# Substitutions in a nanobody against UPF0250 protein PN36_04485

Target, the bacterial UPF0250 protein PN36_04485: MNDEDIDLFDFPCEFSLKVMGKSADDFEVLIVKIVRRHCQDLGAVTTRSSKGGKYMSVTVAITAQSRIQLDALYTELSGHERVVMVL

Starting nanobody (VHH, 122 residues): EVQLQASGGGFVQPGGSLRLSCAASGATSGFRAAGWFRQAPGKEREFVSAIILFTGSFHYYADSVKGRFTISRDNSKNTVYLQMNSLRAEDTATYYCAWWSVEDSDDGFAYWGQGTQVTVSS

The site covered the target's strands, including F15, K18, M20, Y55 and V84 to L87, and the neighbouring helical surface around Y74. The nanobody met it with its CDR loops and framework residues such as F47 and Y60. Numbering is sequential along each chain.

All structures and binding outcomes were predictions, with no experiment behind them. Each variant was built on the incumbent, the best design so far, and compared with it.

## R32T + T55S + F58Y

Predicted affinity with R32T + T55S + F58Y showed no real departure from the starting design, which remained the incumbent. In CDR1, T32 gave up the arginine's packing on target F15, while in CDR2 S55 just reached target D5. Y58 kept target Y74 and traded T75 for a hydrogen bond to D71. Binder F54 lost target Y74. Gains and losses may have cancelled.

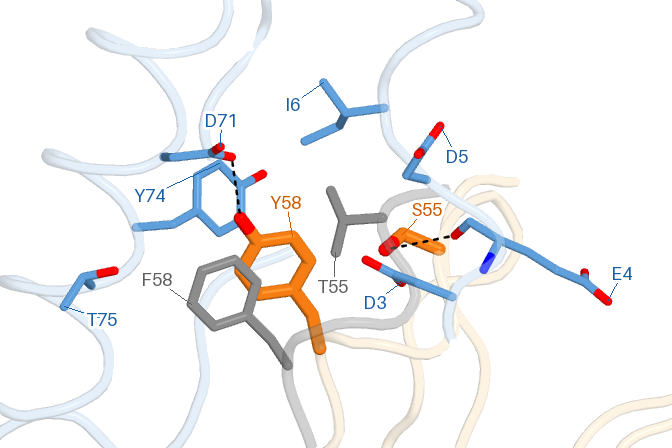
F58Y and T55S near target D5, D71, Y74 and T75, with old side chains gray, new ones orange and target residues blue. Each close-up shows one of several predicted models, with close polar atoms joined by dashes; some don't hold up in repeat predictions, and the text doesn't count them.

## R32G

R32G rendered the binder less potent in the prediction and was dropped. The arginine had packed on target F15, and the glycine variant had no reliable pose. Threonine had also lost that contact without a net penalty, though alongside other substitutions, so added flexibility in CDR1 may have contributed here.

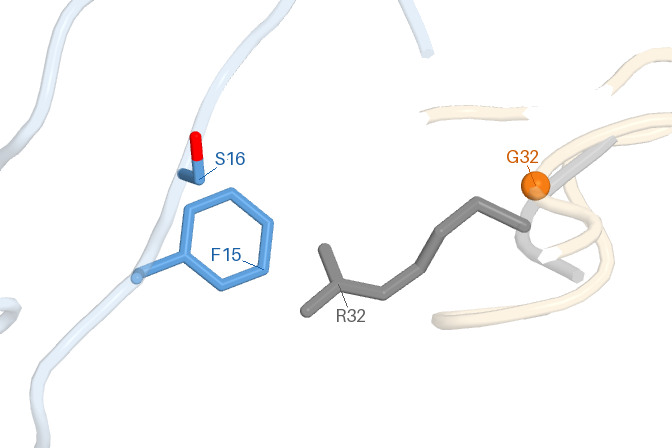
R32G beside target F15 and S16.

## L53G

Once L53G was introduced, the nanobody became a weaker predicted binder, and leucine was retained. This CDR2 residue had only grazed target E4, which hardly explained why the variant could not be placed with confidence. Glycine may have loosened the loop.

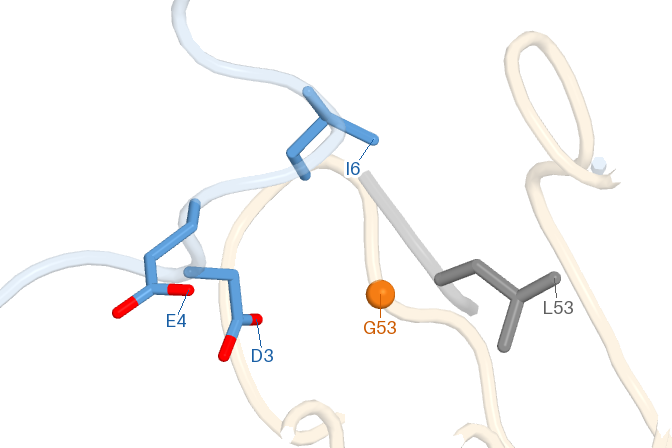
L53G near target D3, E4 and I6.

## S101T + G108D

The S101T + G108D variant's predicted binding outperformed the incumbent's, and both CDR3 substitutions were carried forward. S101 had brushed target K18, whereas T101 made a backbone hydrogen bond to it. Position 108 exchanged marginal contacts with target R48 and S57 for equally light ones with S50 and K51.

The pose shifted: binder Y60 gained a hydrogen bond to target S78, and binder F54 stopped packing on target F15 and Y74. Branched threonine may have steadied the loop, and aspartate plausibly suited the nearby lysines, but neither was tested alone.

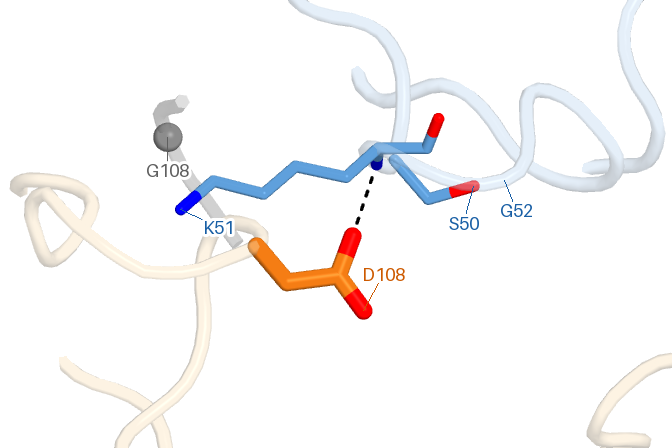
G108D near target S50, K51 and G52, with the old binder laid onto the new pose.

## V102Q + D108W

Introduced into this binder, V102Q + D108W was a predicted setback and was not kept. V102 had packed on target S16 and made a backbone hydrogen bond to K18, but Q102 scarcely reached S16. W108 found packing on target M20 and Y55. In the shifted pose, binder F54 regained target F15, but framework F37 and F47 lost target Y55. The bulky tryptophan may have competed with the framework for that surface.

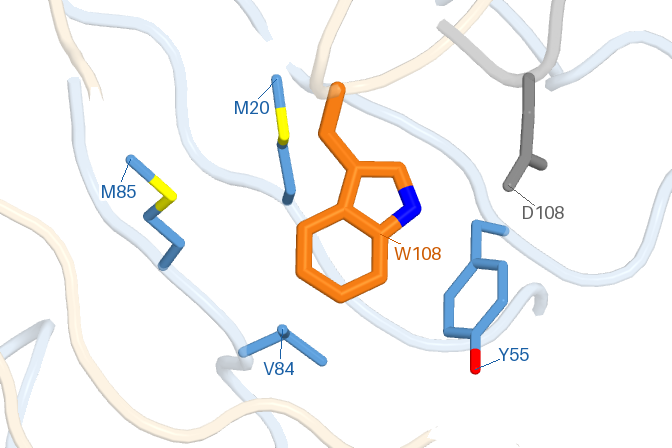
D108W near target M20, Y55, V84 and M85, with the old binder laid onto the new pose.

## R32L + D107Y

Predicted affinity declined with R32L + D107Y, so the incumbent stood. In the incumbent, binder R32 now hydrogen-bonded to target Y74 and the backbone of S16 and L87, and packed on L87. Binder D107 only skimmed target K51. The variant had no dependable pose, and leucine's lack of side-chain hydrogen-bond donors was the likelier cause.

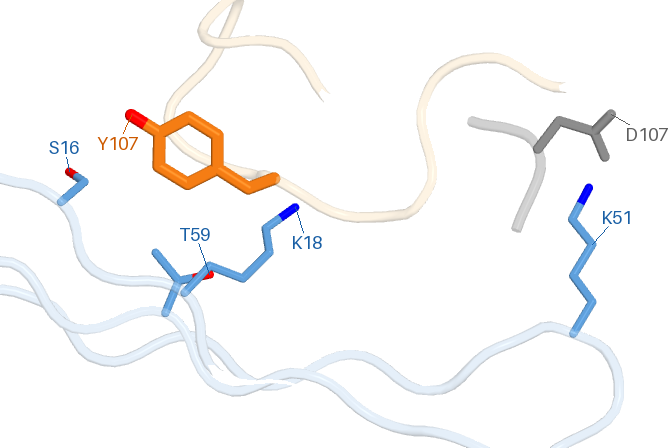
D107Y near target S16, K18, K51 and T59, with the variant laid onto the earlier pose.

## T55S

T55S left the binder neither more nor less potent in the model and was not adopted. Threonine had packed on and hydrogen-bonded to target D5, while serine only brushed D5 and R67. As the pose moved, binder I52 gained target Y74 and binder F54 gained target F15. Binder F47 picked up target M85 but lost M20 and its hydrogen bond to Y55. The D5 bond appeared dispensable.

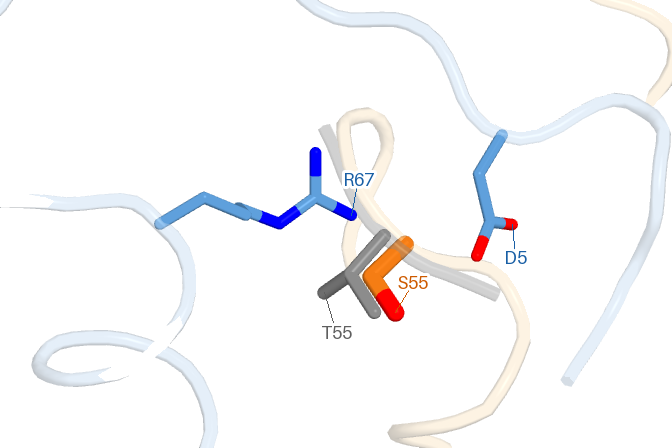
T55S near target D5 and R67, with the old binder laid onto the new pose.

## A33L + F54V

With A33L + F54V, the nanobody became a much weaker predicted binder, and the pair was discarded. Binder A33 had packed on target L87, and binder F54 had lightly touched target D5, F9 and Y74. No credible pose emerged. Leucine may have crowded L87, or valine may have disturbed CDR2.

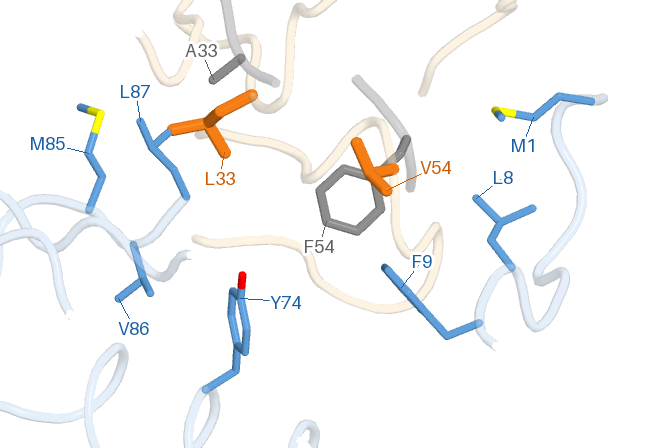
F54V and A33L near target F9, Y74, M85 and L87.

## R32S

The R32S variant's predicted binding fell below the incumbent's, leaving arginine in place. The variant's pose was uncertain. Serine is polar but probably too short to bridge target S16, Y74 and L87. This single substitution supported a real role for arginine in the pose adopted after S101T + G108D.

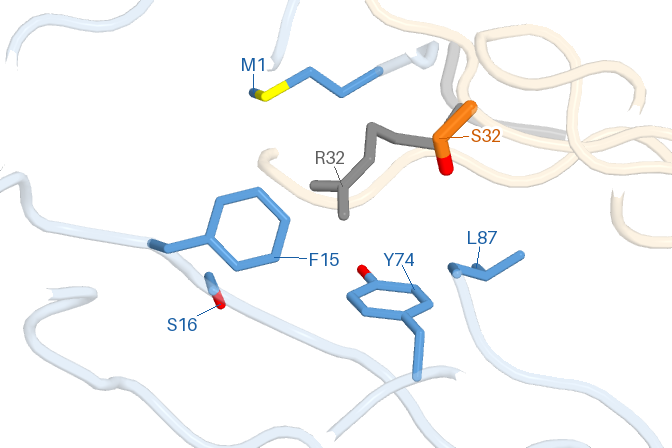
R32S near target F15, S16, Y74 and L87.

## R32N + F109Y

In this binder, R32N + F109Y was a setback for predicted binding and was set aside. Binder F109 had packed on target M20, S49, S50 and Y55, but the variant gave no trustworthy pose in which to judge the added hydroxyl. Asparagine lacks arginine's reach and charge, so the result could have followed from position 32 alone.

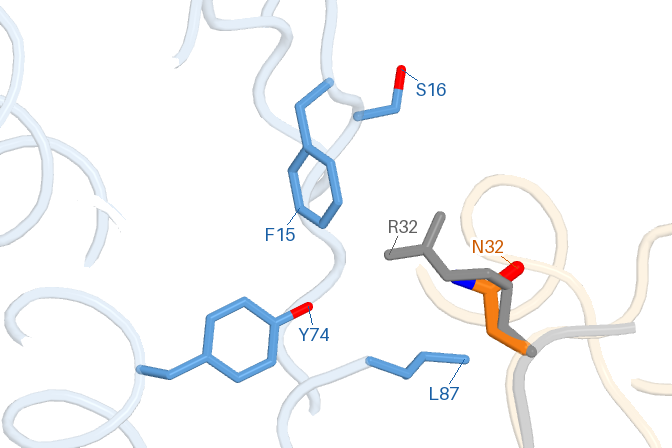
R32N near target F15, S16, Y74 and L87, with the variant laid onto the earlier pose.

## A33E + D107E

Predicted affinity dropped sharply with A33E + D107E, and neither substitution was kept. The variant had no well-defined pose. D107E conserved the charge at a residue with little hold on target K51. A33E put a larger, charged group where alanine had packed on hydrophobic target L87, making it the stronger suspect.

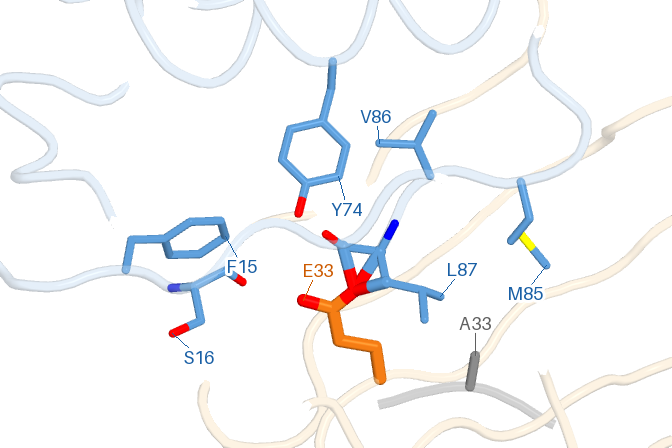
A33E near target F15, Y74, M85 and L87.

## F58V + T101S + D107A

F58V + T101S + D107A rendered the binder less potent in the prediction, and the incumbent stayed. The substitutions removed a ring that had packed on target M1 and Y74, reverted the threonine whose backbone bonded to target K18, and trimmed the aspartate near target K51. Without a convincing pose, their effects could not be separated.

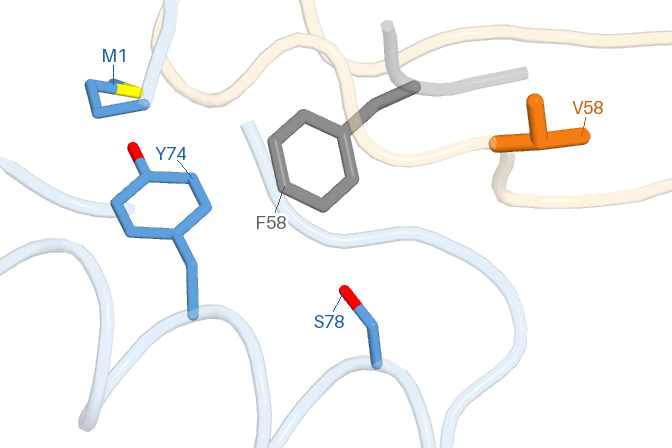
F58V near target M1, Y74 and S78.

## T55F

Once T55F was introduced, the nanobody became a much tighter predicted binder, and this variant became the incumbent. Threonine had contacted target D5, whereas phenylalanine packed on target I6, R67, L70, D71 and Y74. The ring probably filled a hydrophobic patch that threonine and serine were too small to cover.

The pose also shifted. Binder E46 formed a salt bridge with target K54, binder F47 gained target M85, and binder I52 gained target Y74, although binder F37 lost target Y55.

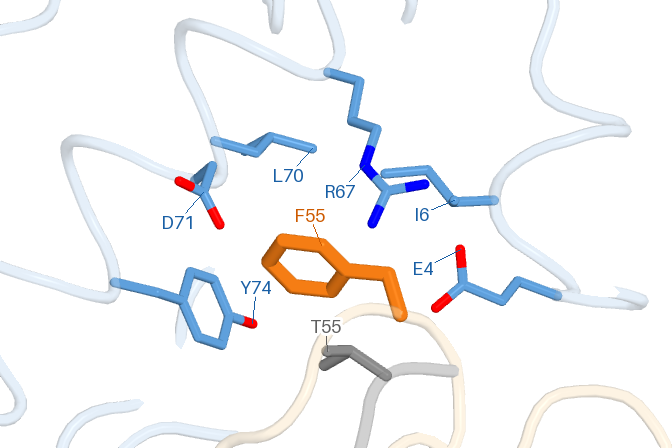
T55F among target I6, R67, L70, D71 and Y74, with the old binder laid onto the new pose.

## S105G

The S105G variant's predicted binding paralleled the incumbent's, and serine was retained. S105, in CDR3, had made a backbone hydrogen bond to target R48, while glycine made no consistent contact. That bond apparently contributed little.

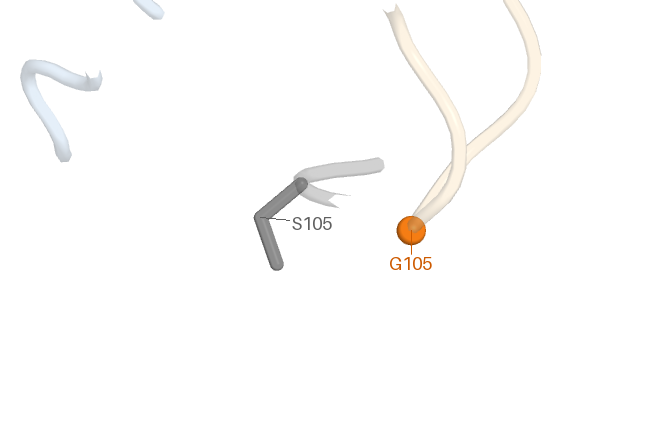
S105G, with no target residue close enough to be drawn.

## F58I

Introduced alone, F58I was a large predicted setback and was dropped. Phenylalanine had packed on target Y74 and T75, but isoleucine kept only Y74. Binder F54 also lost its backbone hydrogen bond with target I6. Together with the tyrosine and valine variants, this suggested that position 58 needed a flat aromatic ring against the helix, with hydrophobicity alone being insufficient.

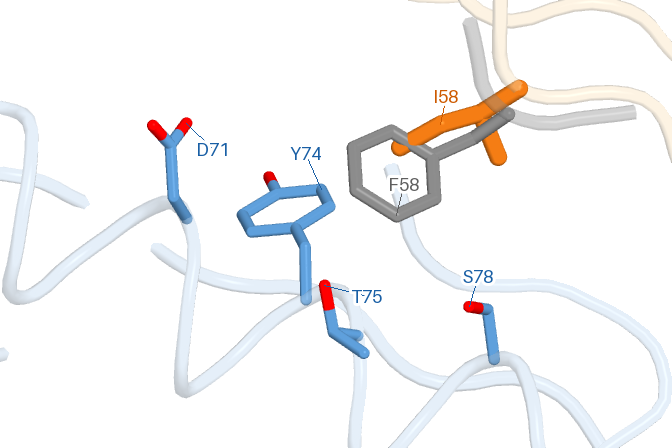
F58I near target D71, Y74, T75 and S78.

## F55M + D107K

Predicted affinity with F55M + D107K stayed about level, and the incumbent was unchanged. Binder M55 kept target I6, D71 and Y74 but lost R67 and L70. Position 107 went from brushing target K18 and R48 to brushing only R48, despite the charge reversal. Small contact gains and losses occurred elsewhere. Methionine seemed large and greasy enough to stand in for the ring.

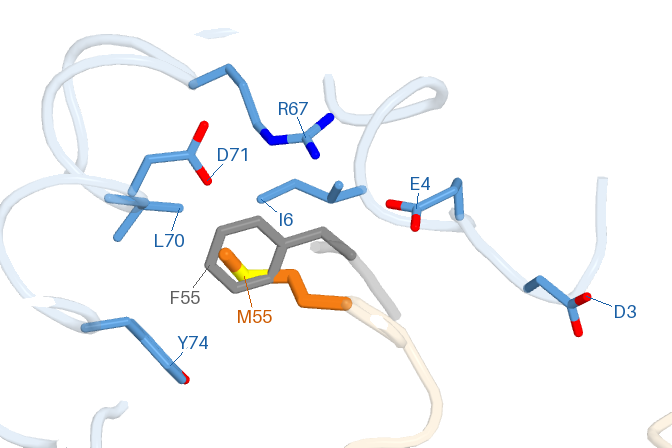
F55M near target I6, R67, L70, D71 and Y74.

## I52L + E103Q + F109T

I52L + E103Q + F109T rendered the binder more potent in the prediction, and all three were carried forward. Binder L52 packed on target Y74 and L87, as isoleucine had. Position 103 made no stable contact before or after, and T109 lost phenylalanine's faint contact with target K18.

Elsewhere, binder A33 gained target L87, binder F37 regained target Y55, and binder F54 exchanged packing on target F9 for D5. The substituted residues' own contacts did not explain the gain, which may have come from a subtle reseating of the loops.

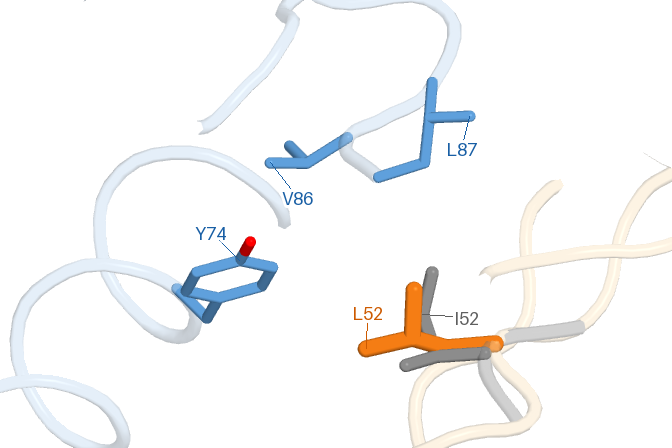
I52L near target Y74, V86 and L87.

## The final design

The best design carried I52L + T55F + S101T + E103Q + G108D + F109T. It was predicted to bind far better than the start, with a confidently modelled interface.

Final sequence: EVQLQASGGGFVQPGGSLRLSCAASGATSGFRAAGWFRQAPGKEREFVSAILLFFGSFHYYADSVKGRFTISRDNSKNTVYLQMNSLRAEDTATYYCAWWTVQDSDDDTAYWGQGTQVTVSS

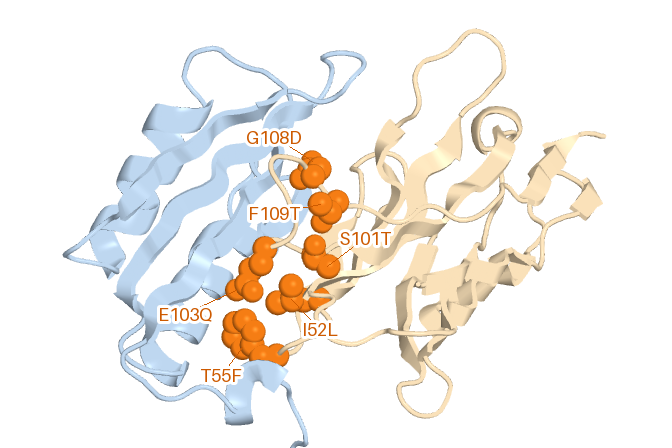
The final complex, with the target pale blue, the binder pale orange and side chains that differ from the start as orange spheres.

## What the predictions favored

The target's surface around Y74 favored hydrophobic bulk from CDR2. The clearest gain came from a large nonpolar side chain at binder position 55, packed among target I6, L70 and Y74. Phenylalanine served, and methionine appeared comparable. Position 58 favored an aromatic ring along target Y74, T75 and S78, with L52 and F54 packing nearby.

Near target L87, the predictions favored arginine at binder position 32, bonding to target Y74 and the backbone of S16 and L87. They also favored keeping alanine at 33, although its replacements were only tested in pairs.

The target's strands were covered by binder F37, F47, A50, Y60 and W100, none of which was varied. At the polar edge, binder D108 and E46 formed salt bridges with target K18 and K54, respectively. Binder positions 105 and 107 appeared more permissive.

The changes to avoid were branched aliphatic residues at binder position 58, glycine at 32 or 53, and shorter replacements for R32 once its hydrogen bonds had formed. Less certainly, the predictions also disfavored bulk or charge at 33 and tryptophan at 108.